# Designing an antibody Fv against a Lentisphaerota acid phosphatase

The target is an acid phosphatase from Lentisphaerota, or possibly one domain of it.

Target sequence: MVTSTYAEPLNIYNAKQQVEAYYSSGGYEQAMNQVGEKAMDYLKSCKDTPGKLAIVFDIDETSLSNYPVELKMDFGFNPNIFNDFVMSEKGTVIKPSLALFDQAKAQNVAVFFISGRHENQREATVENLKSVGYYGWTQLILKPDDFKPSASMVDFKAPLRSKIEQDGYRIILNIGDQYSDLNGGYADKCFKYPNPFYYIP

Starting antibody: VH: DVQLQESGPGLVKPSQSLSLTCSVTGYSITRQYAWNWIRQFPGNKLEWMGYIDFNGIIDYNPSLKNRVSITRDTSKNQFFLKLNSVTAEDTARYYCTRLDRDSDYWGQGTLVTVSA VL: DIVMTQSQKFMSTSVGDRVSITCKASQNVYSLLAWYQQKPGQSPKLLIYSAKKRATGVPDRFTGSGSGTDFTLTINNMKSEDLADYFCQQDEILPLTFGAGTKLELK

Folding the sequences together gives this model.
């Protein structure tokens, strides 16, 4: 919040303490569950929707929680520390997303993951997803290792959703934790999880 | 340590159902992993039939989904295969398996013959 | 369904030889490919996972190579106990699918 040109903005230390309290108090989990419930109600309302239906998930802070490494990085980003965590396969389940995943499969809705994780992280990502209960997704789409570094995540994810629709799917639900997971179209409805830990343009 | 063992009738008549049990020792089927049924035909062709995962969620091979049923009894640490409306083409050795990334566990397999 | 093709049904070899068994997937499976060995009267046994990595207890004379759609299992310094059927299997998408197998025989 900015009140004048001379007002000191919120101290980053205090903001980080509020983020930790949001997580530790159960507020984060409650907010995640509320989004998940709305997405679940919508998914169930689509049981008679015509077409070859699909749902799209992000992974980080949508399907898997990386909170221990977010703490270790002090809510900053260190690519080596984050990669070591990915390779450790210690991401934990985001329960409302697993519930959505299972319901989609029960309704014969195809499930796609589209993630900014890189191809060299594929094996670890597959094993982490399986270890927390995700089995039988339609496709796991990761970022090519040589993808242009300056491209926004919209420039990666929106064309992939377009490709899924070109393959004959109707994407009825897209869920992620960043607006860049959702913006750019090619989904009937979008749901955004809270993520106070980091921002991706 | 982890052992899987198939059991069930070795002979089934056409149009009837085949039912098999996998008994698991050394690891709880509710702790982790997907627990699979795989069959091997005369001539060695292998076919994945489906699994039940540690949460009880099931996926079937689409080629079999109208005929196959996989269930479990967590109190006995067992999971089951039922295949309906069998024909001679269902004659195979049936395995229960757990397929980890870097290791695998197979039962010894049980031969089921479909014959009048 | 992803079709896994092992074009060689039988291969004749001798002890000490280098043997290469091929497997082709009908679409990209990345590195999500396994090789299994099955000796007569036994269950299949995992040899190679993730295209190139040896399972626990597998001798280093077994090596896997390839990615995408084309994969090779190589046995260096072939031994008599390596006479078996060899199957590739993809783990990219359900249903899990296997190659038809390659039987390794003495000349």
């Amino acid at each position: 919040m900015v009140t004048s040109t001379y007002a000191e903005p919120l101290n980053i230390y205090n903001a980080k303490q509020q983020v930790e309290a949001y997580y530790s108090s159960g507020g984060y989990e409650q907010a995640m569950n509320q989004v998940g419930e709305k997405a679940m109600d919508y998914l169930k309302s689509c049981k008679d929707t015509p077409g070859k239906l699909a749902i799209v998930f992000d992974i980080d802070e949508t399907s898997l929680s990386n909170y221990p490494v977010e703490l270790k990085m002090d809510f900053g980003f260190n690519p080596n520390i984050f990669n070591d965590f990915v390779m450790s396969e210690k991401g934990t389940v985001i329960k409302p997303s697993l519930a959505l995943f299972d319901q989609a499969k029960a309704q014969n809705v195809a499930v796609f993951f589209i993630s900014g994780r890189h191809e060299n992280q594929r094996e670890a990502t597959v094993e982490n997803l399986k270890s927390v209960g995700y089995y039988g997704w339609t496709q796991l789409i990761l970022k090519p290792d040589d993808f242009k570094p300056s491209a926004s995540m919209v420039d990666f994810k929106a064309p992939l959703r377009s490709k899924i629709e070109q393959d004959g799917y109707r994407i009825i639900l897209n869920i992620g934790d960043q607006y860049s997971d959702l913006n750019g179209g090619y989904a009937d409805k979008c749901f955004k999880y809270p993520n106070p830990f980091y921002y991706i343009p | 340590d982890v052992q899987l063992q198939e059991s069930g009738p070795g002979l089934v008549k056409p149009s009837q159902s085949l039912s098999l049990t996998c008994s698991v020792t050394g690891y709880s089927i509710t702790r982790q992993y997907a627990w699979n049924w795989i069959r091997q035909f005369p001539g060695n062709k292998l076919e994945w039939m489906g699994y039940i995962d540690f949460n009880g969620i099931i996926d079937y091979n689409p080629s079999l989904k109208n005929r196959v049923s996989i269930t479990r009894d967590t109190s006995k640490n067992q999971f089951f295969l039922k295949l309906n409306s069998v024909t001679a083409e269902d004659t195979a050795r049936y395995y229960c398996t757990r397929l980890d990334r870097d290791s695998d566990y197979w039962g010894q397999g049980t031969l089921v013959t479909v014959s009048a | 369904d992803i079709v896994m093709t092992q074009s060689q049904k039988f291969m004749s070899t001798s002890v000490g030889d280098r043997v290469s068994i091929t497997c082709k997937a009908s679409q990209n499976v990345y590195s999500l490919l396994a090789w299994y060995q099955q000796k007569p009267g036994q269950s299949p046994k995992l040899l190679i996972y993730s295209a190139k990595k040896r399972a626990t207890g597998v001798p280093d004379r077994f090596t896997g190579s390839g990615s995408g759609t084309d994969f090779t299992l190589t046995i260096n310094n072939m031994k008599s106990e390596d006479l078996a059927d060899y199957f590739c299997q993809q783990d990219e998408i359900l249903p899990l699918t296997f190659g038809a197998g390659t039987k390794l025989e003495l000349k």

The site includes helical residues Leu98, Asp102, Lys105, Glu119, Arg122, Glu123, Val126, Glu127, Lys130, Ser131 and Val132, and loop residues Glu89, Gly133, Tyr135 and Gly136. Antibody residues are marked VH or VL and numbered sequentially along each chain; unmarked residues are the target's.

Every structure and every verdict on binding here comes from computation, not measurement. Each design is built on and compared with the reference, the best design so far.

## CDR-H1 and CDR-L1

What does VH Arg31Ser do?

Prediction: Computed binding goes up, and this design becomes the reference. Neither side chain at this CDR-H1 position keeps a steady contact with the target. Neighbouring VH Gln32 now rests against Ser131, so the benefit may be indirect.

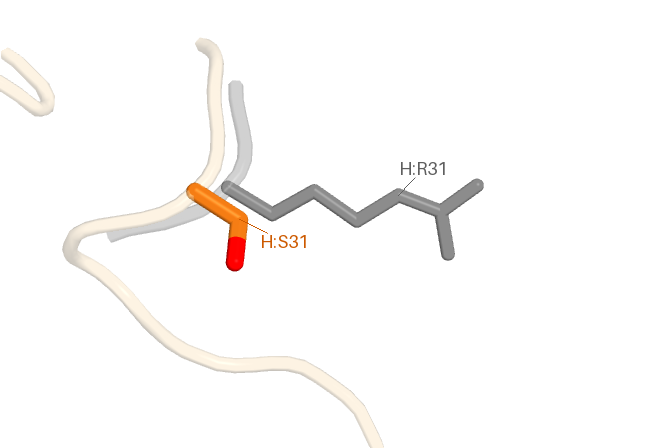
VH Arg31Ser, with no target residue near enough to draw; close-ups show old side chains in gray, new ones in orange and target residues in blue. Each close-up shows one of several predicted models, with close polar atoms joined by dashes; the text goes by what most predictions agree on, which may be fewer bonds.

How does VH Gln32Tyr fare next door?

Prediction: It underperforms badly in silico and is dropped. The glutamine lies against Ser131, whereas the tyrosine design cannot be placed reliably on the target. A rigid ring may be too bulky here.

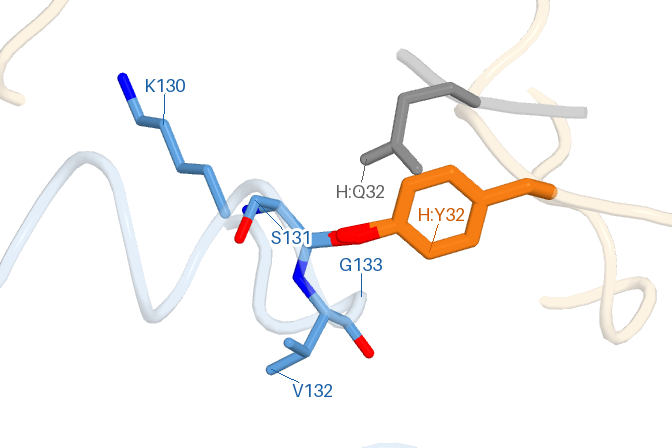
VH Gln32Tyr with target Lys130, Ser131, Val132 and Gly133.

What about VL Leu32Phe?

Prediction: This design comes out ahead and is the new reference. In CDR-L1, the leucine only grazes Arg122 and Val126, while phenylalanine settles against both and Glu123. Its broad ring probably covers this helix face better, outweighing the loss of VL Tyr30's contact with Glu119 and VL Asp91's salt bridge to Lys130.

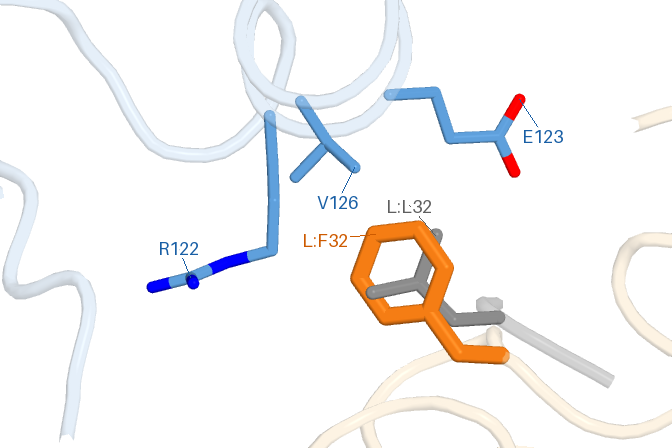
VL Leu32Phe with target Arg122, Glu123 and Val126.

## CDR-H2 and the light-chain loops

What happens with VH Phe54Leu + VH Ile57Glu + VL Ser31Gly?

Prediction: Computed binding falls steeply, and none of the three is kept. In the reference, VH Phe54 covers Gly133 and Tyr135, VH Ile57 meets Asp102, and VL Ser31 hydrogen-bonds to Glu123. The mutant has no dependable modelled arrangement. Losing a ring, putting an acid near Asp102 and removing a hydroxyl could each hurt, but their effects cannot be separated.

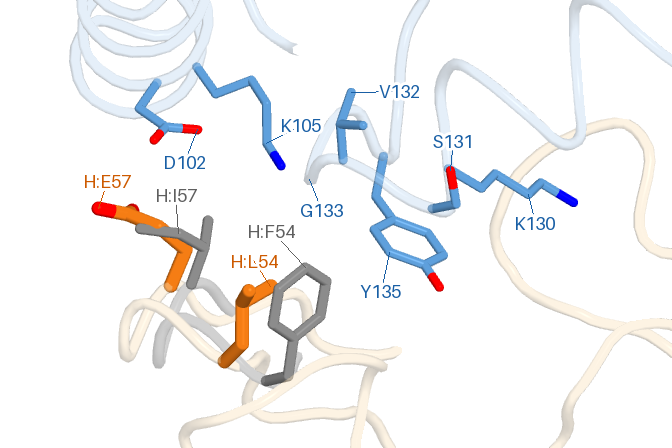
VH Phe54Leu + VH Ile57Glu with target residues including Asp102, Lys105, Gly133 and Tyr135.

Does VL Asp91Leu make a difference?

Prediction: It comes out about level, so the reference stands. This CDR-L3 aspartate now only brushes Lys130, and leucine finds no lasting partner, although VH Arg101 gains contact with Glu123. The position seems to contribute little.

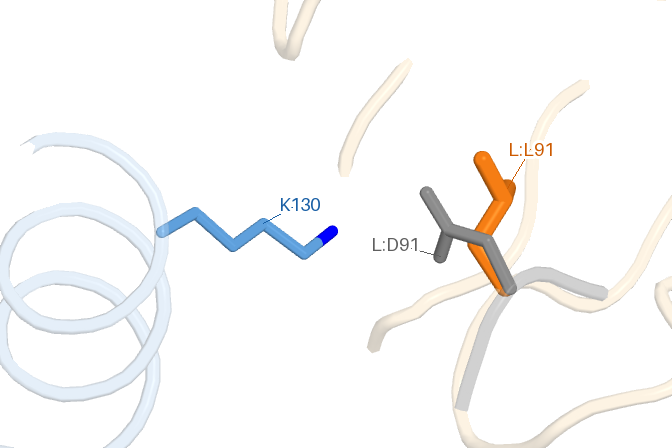
VL Asp91Leu with target Lys130.

What is the effect of VH Asp59Tyr?

Prediction: The design falls far behind and is set aside. The CDR-H2 aspartate forms a salt bridge with Lys105, and with tyrosine the complex becomes uncertain. Lost charge or added bulk could be responsible.

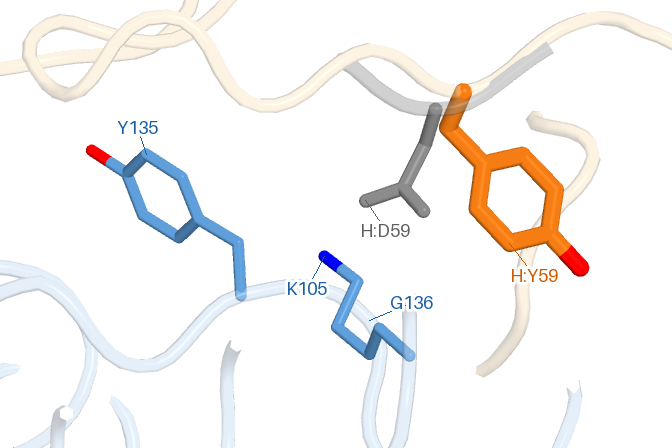
VH Asp59Tyr with target Lys105, Tyr135 and Gly136.

How does VL Tyr30Ser compare?

Prediction: It heavily underperforms the reference in silico and is discarded. The CDR-L1 tyrosine leans on Arg122, while the serine design yields no trustworthy placement. Aromatic rings pair well with arginine's flat, charged end, and serine is probably too small to substitute.

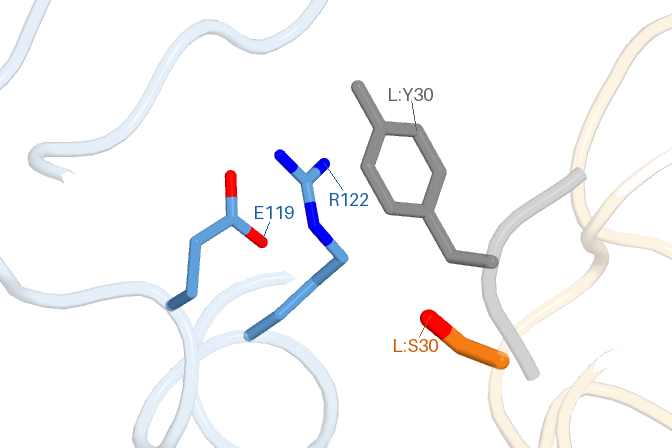
VL Tyr30Ser with target Glu119 and Arg122.

And VH Asp59Asn?

Prediction: Computed binding drops sharply, leaving the reference unchanged. Asparagine is nearly aspartate's size but cannot form the salt bridge to Lys105, and the design has no reliable fit. Together with the tyrosine result, this suggests that the negative charge is what matters.

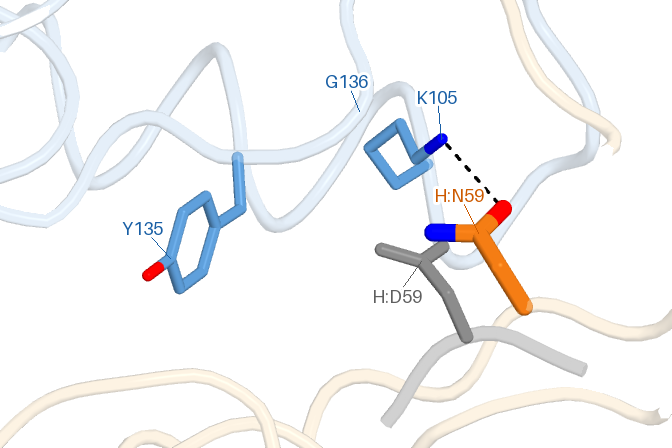
VH Asp59Asn with target Lys105, Tyr135 and Gly136.

## CDR-H3 and the surroundings of Tyr135

What follows from VH Arg101Asn?

Prediction: The design comes out far behind and is not retained. The CDR-H3 arginine forms a salt bridge with Glu89 and lies along Glu127; asparagine keeps only the latter contact. VH Ala34 and VH Tyr51 also leave Tyr135, though VH Tyr33 gains a backbone hydrogen bond to it. A short, neutral side chain seems poorly suited to this acidic patch.

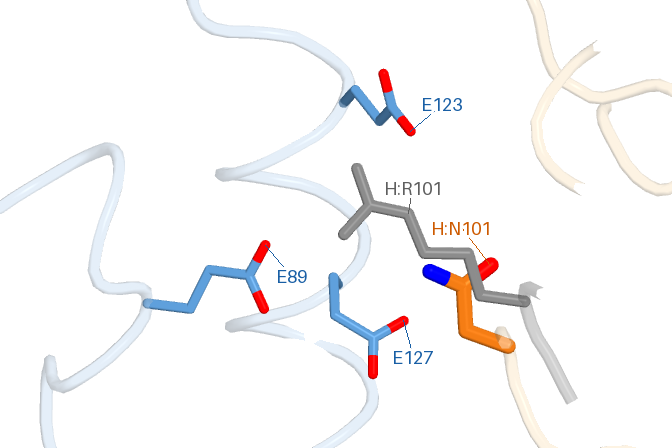
VH Arg101Asn with target Glu89, Glu123 and Glu127.

What comes of VH Ala34Leu + VH Tyr51His + VL Leu94Ser?

Prediction: Computed binding goes down, and the reference stays. Both VH positions still touch Tyr135, and VL 94 switches to it from Gly136. VH Asp59 also reaches Tyr135, but VH Asp53 and VH Phe54 lose it, the latter gaining Val132. This rearrangement may fit the ring less well, though no single mutation can be blamed.

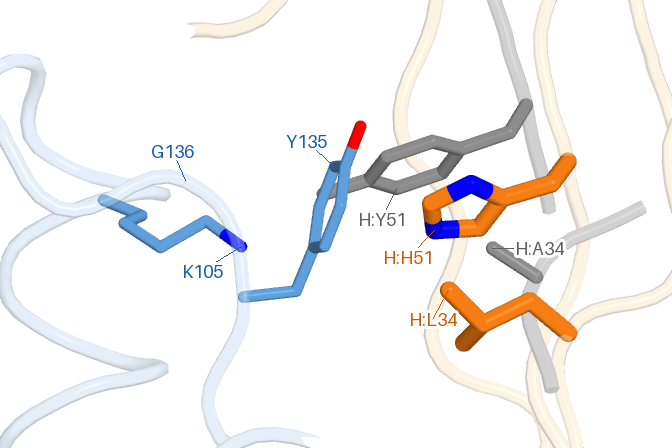
VH Tyr51His + VH Ala34Leu with target Lys105, Tyr135 and Gly136.

Where does VH Gln32Leu land?

Prediction: It performs much like the reference in silico and is not adopted. Leucine preserves the contact with Ser131 but lacks the hydrogen bond glutamine now makes to that residue's backbone. VH Tyr51 trades Tyr135 for a hydrogen bond to Lys105, VH Tyr33 gains a backbone hydrogen bond to Tyr135, and VH Asp53 comes near the like-charged Asp102. Given the tyrosine result, size may matter more than polarity at VH 32.

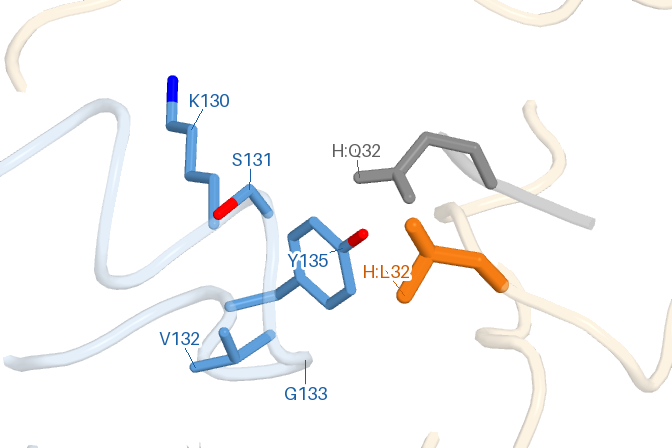
VH Gln32Leu with target Lys130, Ser131, Val132, Gly133 and Tyr135.

How does VH Asp53Thr + VH Asn55Arg + VL Lys53Gly perform?

Prediction: It outperforms the reference in silico, and all three mutations carry forward. Where VH Asn55 only skims Leu98 and Gly133, arginine lies against both and forms a salt bridge with Asp102. Threonine keeps aspartate's contact with Tyr135, while glycine gives up VL Lys53's salt bridge to Glu123. VH Tyr51 gains a hydrogen bond to the Gly136 backbone as VL Leu94 loosens from that residue. Better charge matching near Asp102 is a plausible explanation, but no mutation is tested alone.

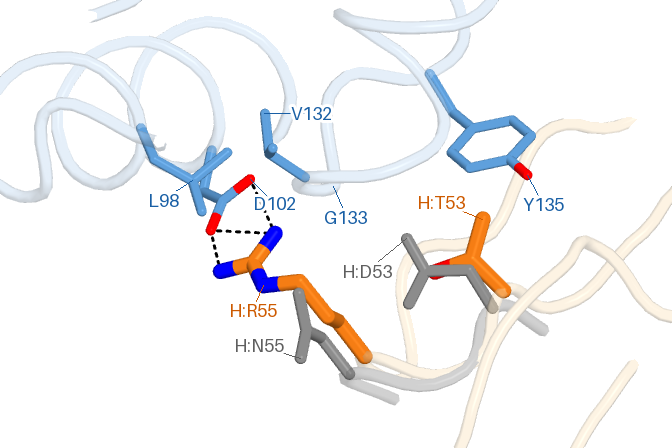
VH Asn55Arg + VH Asp53Thr with target Leu98, Asp102, Val132, Gly133 and Tyr135.

What does VH Phe54Val change?

Prediction: This design comes out behind and is dropped. Phenylalanine spans Gly133 and Tyr135, but valine holds neither, probably for lack of reach. VH Gln32 also loses Ser131, and VH Tyr51 loses Tyr135. A new hydrogen bond from VH Arg55 to the Gly133 backbone and a salt bridge from VH Arg101 to Glu123 do not compensate.

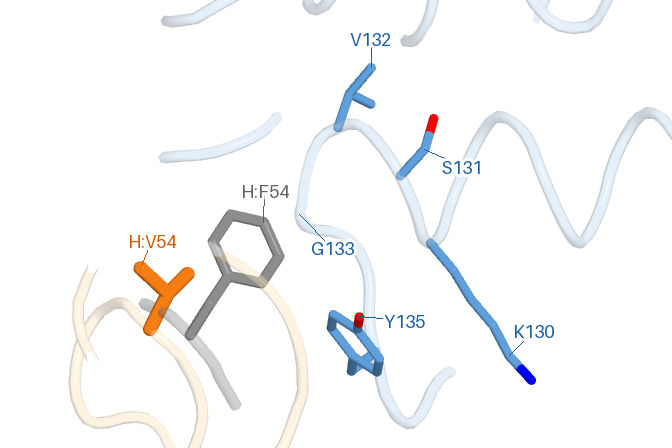
VH Phe54Val with target Lys130, Ser131, Val132, Gly133 and Tyr135.

What about VH Thr53Val?

Prediction: Computed binding holds about steady, and threonine stays. The similarly shaped side chains both touch Tyr135, suggesting that the hydroxyl is dispensable. VH Arg55 gains a hydrogen bond to the Gly133 backbone, while VH Tyr51 loses its bond to Gly136.

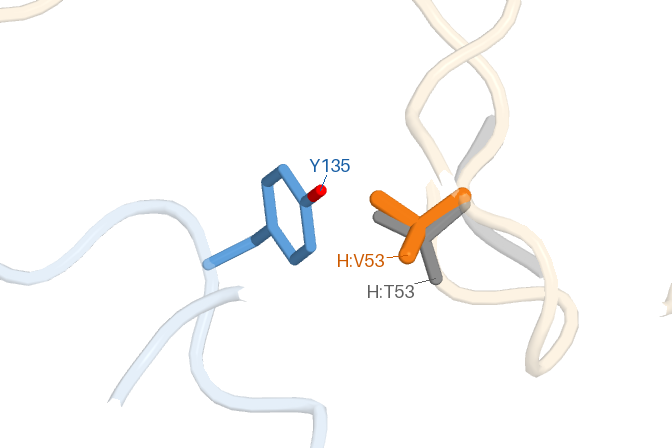
VH Thr53Val with target Tyr135.

## CDR-L3, CDR-H3 and CDR-H2

How does VL Leu94Lys turn out?

Prediction: It underperforms by a wide margin in silico and is not kept. The CDR-L3 leucine makes only glancing contact with Gly136, and lysine has no steady partner. These contacts do not explain so large a drop.

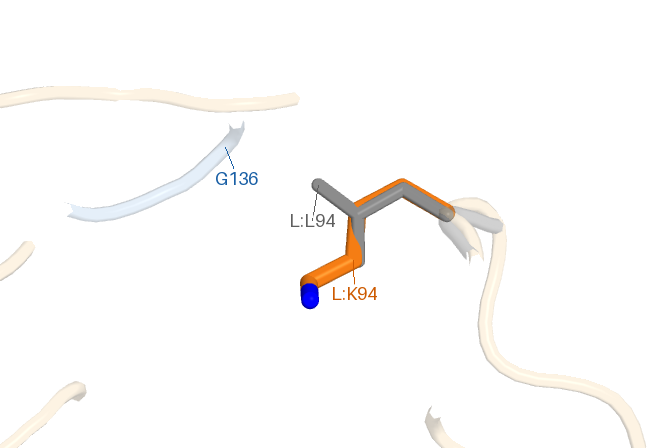
VL Leu94Lys with target Gly136.

What happens with VH Arg101Lys?

Prediction: The two designs are roughly tied, so arginine remains. Lysine keeps the Glu127 contact but not the Glu89 salt bridge, and VL Ser31 gains a hydrogen bond to Glu123. Since asparagine does far worse, a long, positive side chain appears more important than that particular bridge.

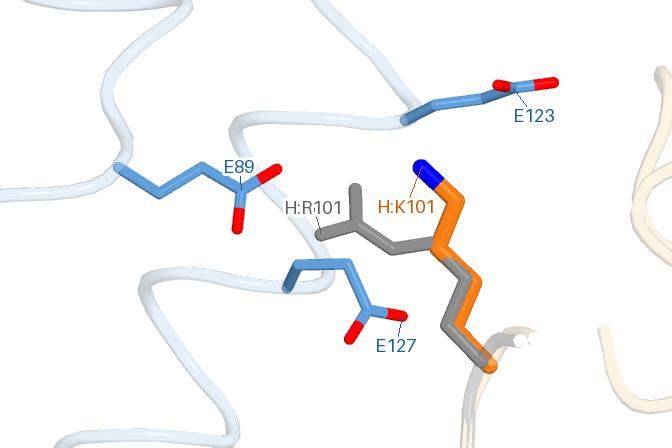
VH Arg101Lys with target Glu89, Glu123 and Glu127.

Does VH Ile57Leu matter?

Prediction: Computed binding is essentially unchanged, and the reference is retained. Isoleucine sits against Asp102 and Lys105, leucine against Lys105 and Tyr135. VH Arg55 gains a hydrogen bond to the Gly133 backbone, and VH Tyr51 loses its bond to Gly136. Either aliphatic shape seems acceptable.

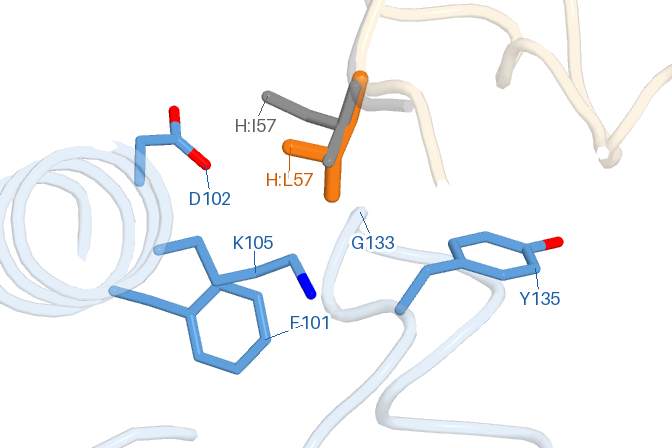
VH Ile57Leu with target Phe101, Asp102, Lys105, Gly133 and Tyr135.

## The whole interface

The best design carries VH Arg31Ser + VH Asp53Thr + VH Asn55Arg + VL Leu32Phe + VL Lys53Gly. It comes out far ahead of the starting antibody in the prediction, with a confidently modelled interface.

Final sequence: VH: DVQLQESGPGLVKPSQSLSLTCSVTGYSITSQYAWNWIRQFPGNKLEWMGYITFRGIIDYNPSLKNRVSITRDTSKNQFFLKLNSVTAEDTARYYCTRLDRDSDYWGQGTLVTVSA VL: DIVMTQSQKFMSTSVGDRVSITCKASQNVYSFLAWYQQKPGQSPKLLIYSAKGRATGVPDRFTGSGSGTDFTLTINNMKSEDLADYFCQQDEILPLTFGAGTKLELK

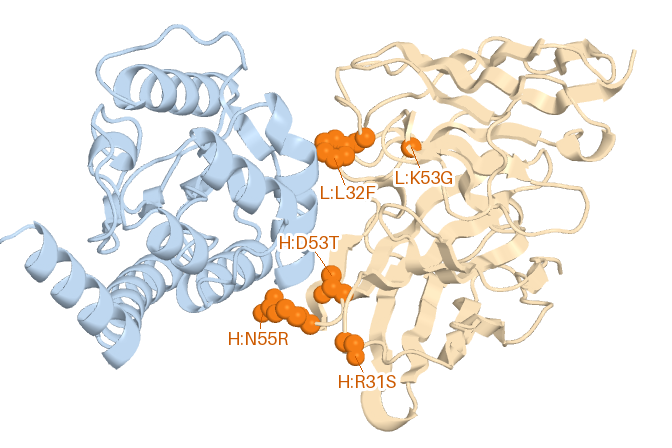
The final complex, with the target in pale blue, the antibody in pale orange and side chains that differ from the start as orange spheres.

What does this target want from a binder?

The predictions favor aromatic rings at VL 30 against Arg122, at VL 32 across Arg122, Glu123 and Val126, and at VH 54 over Gly133 and Tyr135. VH Ala34, VH Tyr51 and threonine or valine at VH 53 complete the setting for Tyr135.

They also favor complementary charges: aspartate at VH 59 for Lys105, and arginine or lysine at VH 101 near Glu89 and Glu127. VH Arg55 pairs with Asp102, though its support comes only from a combined change. Medium-sized side chains suit VH 32 (glutamine or leucine) and VH 57 (isoleucine or leucine), and serine is preferred to arginine at VH 31.

The changes to avoid, by these predictions, are neutralizing VH 59, a short neutral residue at VH 101, shrinking VL 30 or VH 54, tyrosine at VH 32 and lysine at VL 94.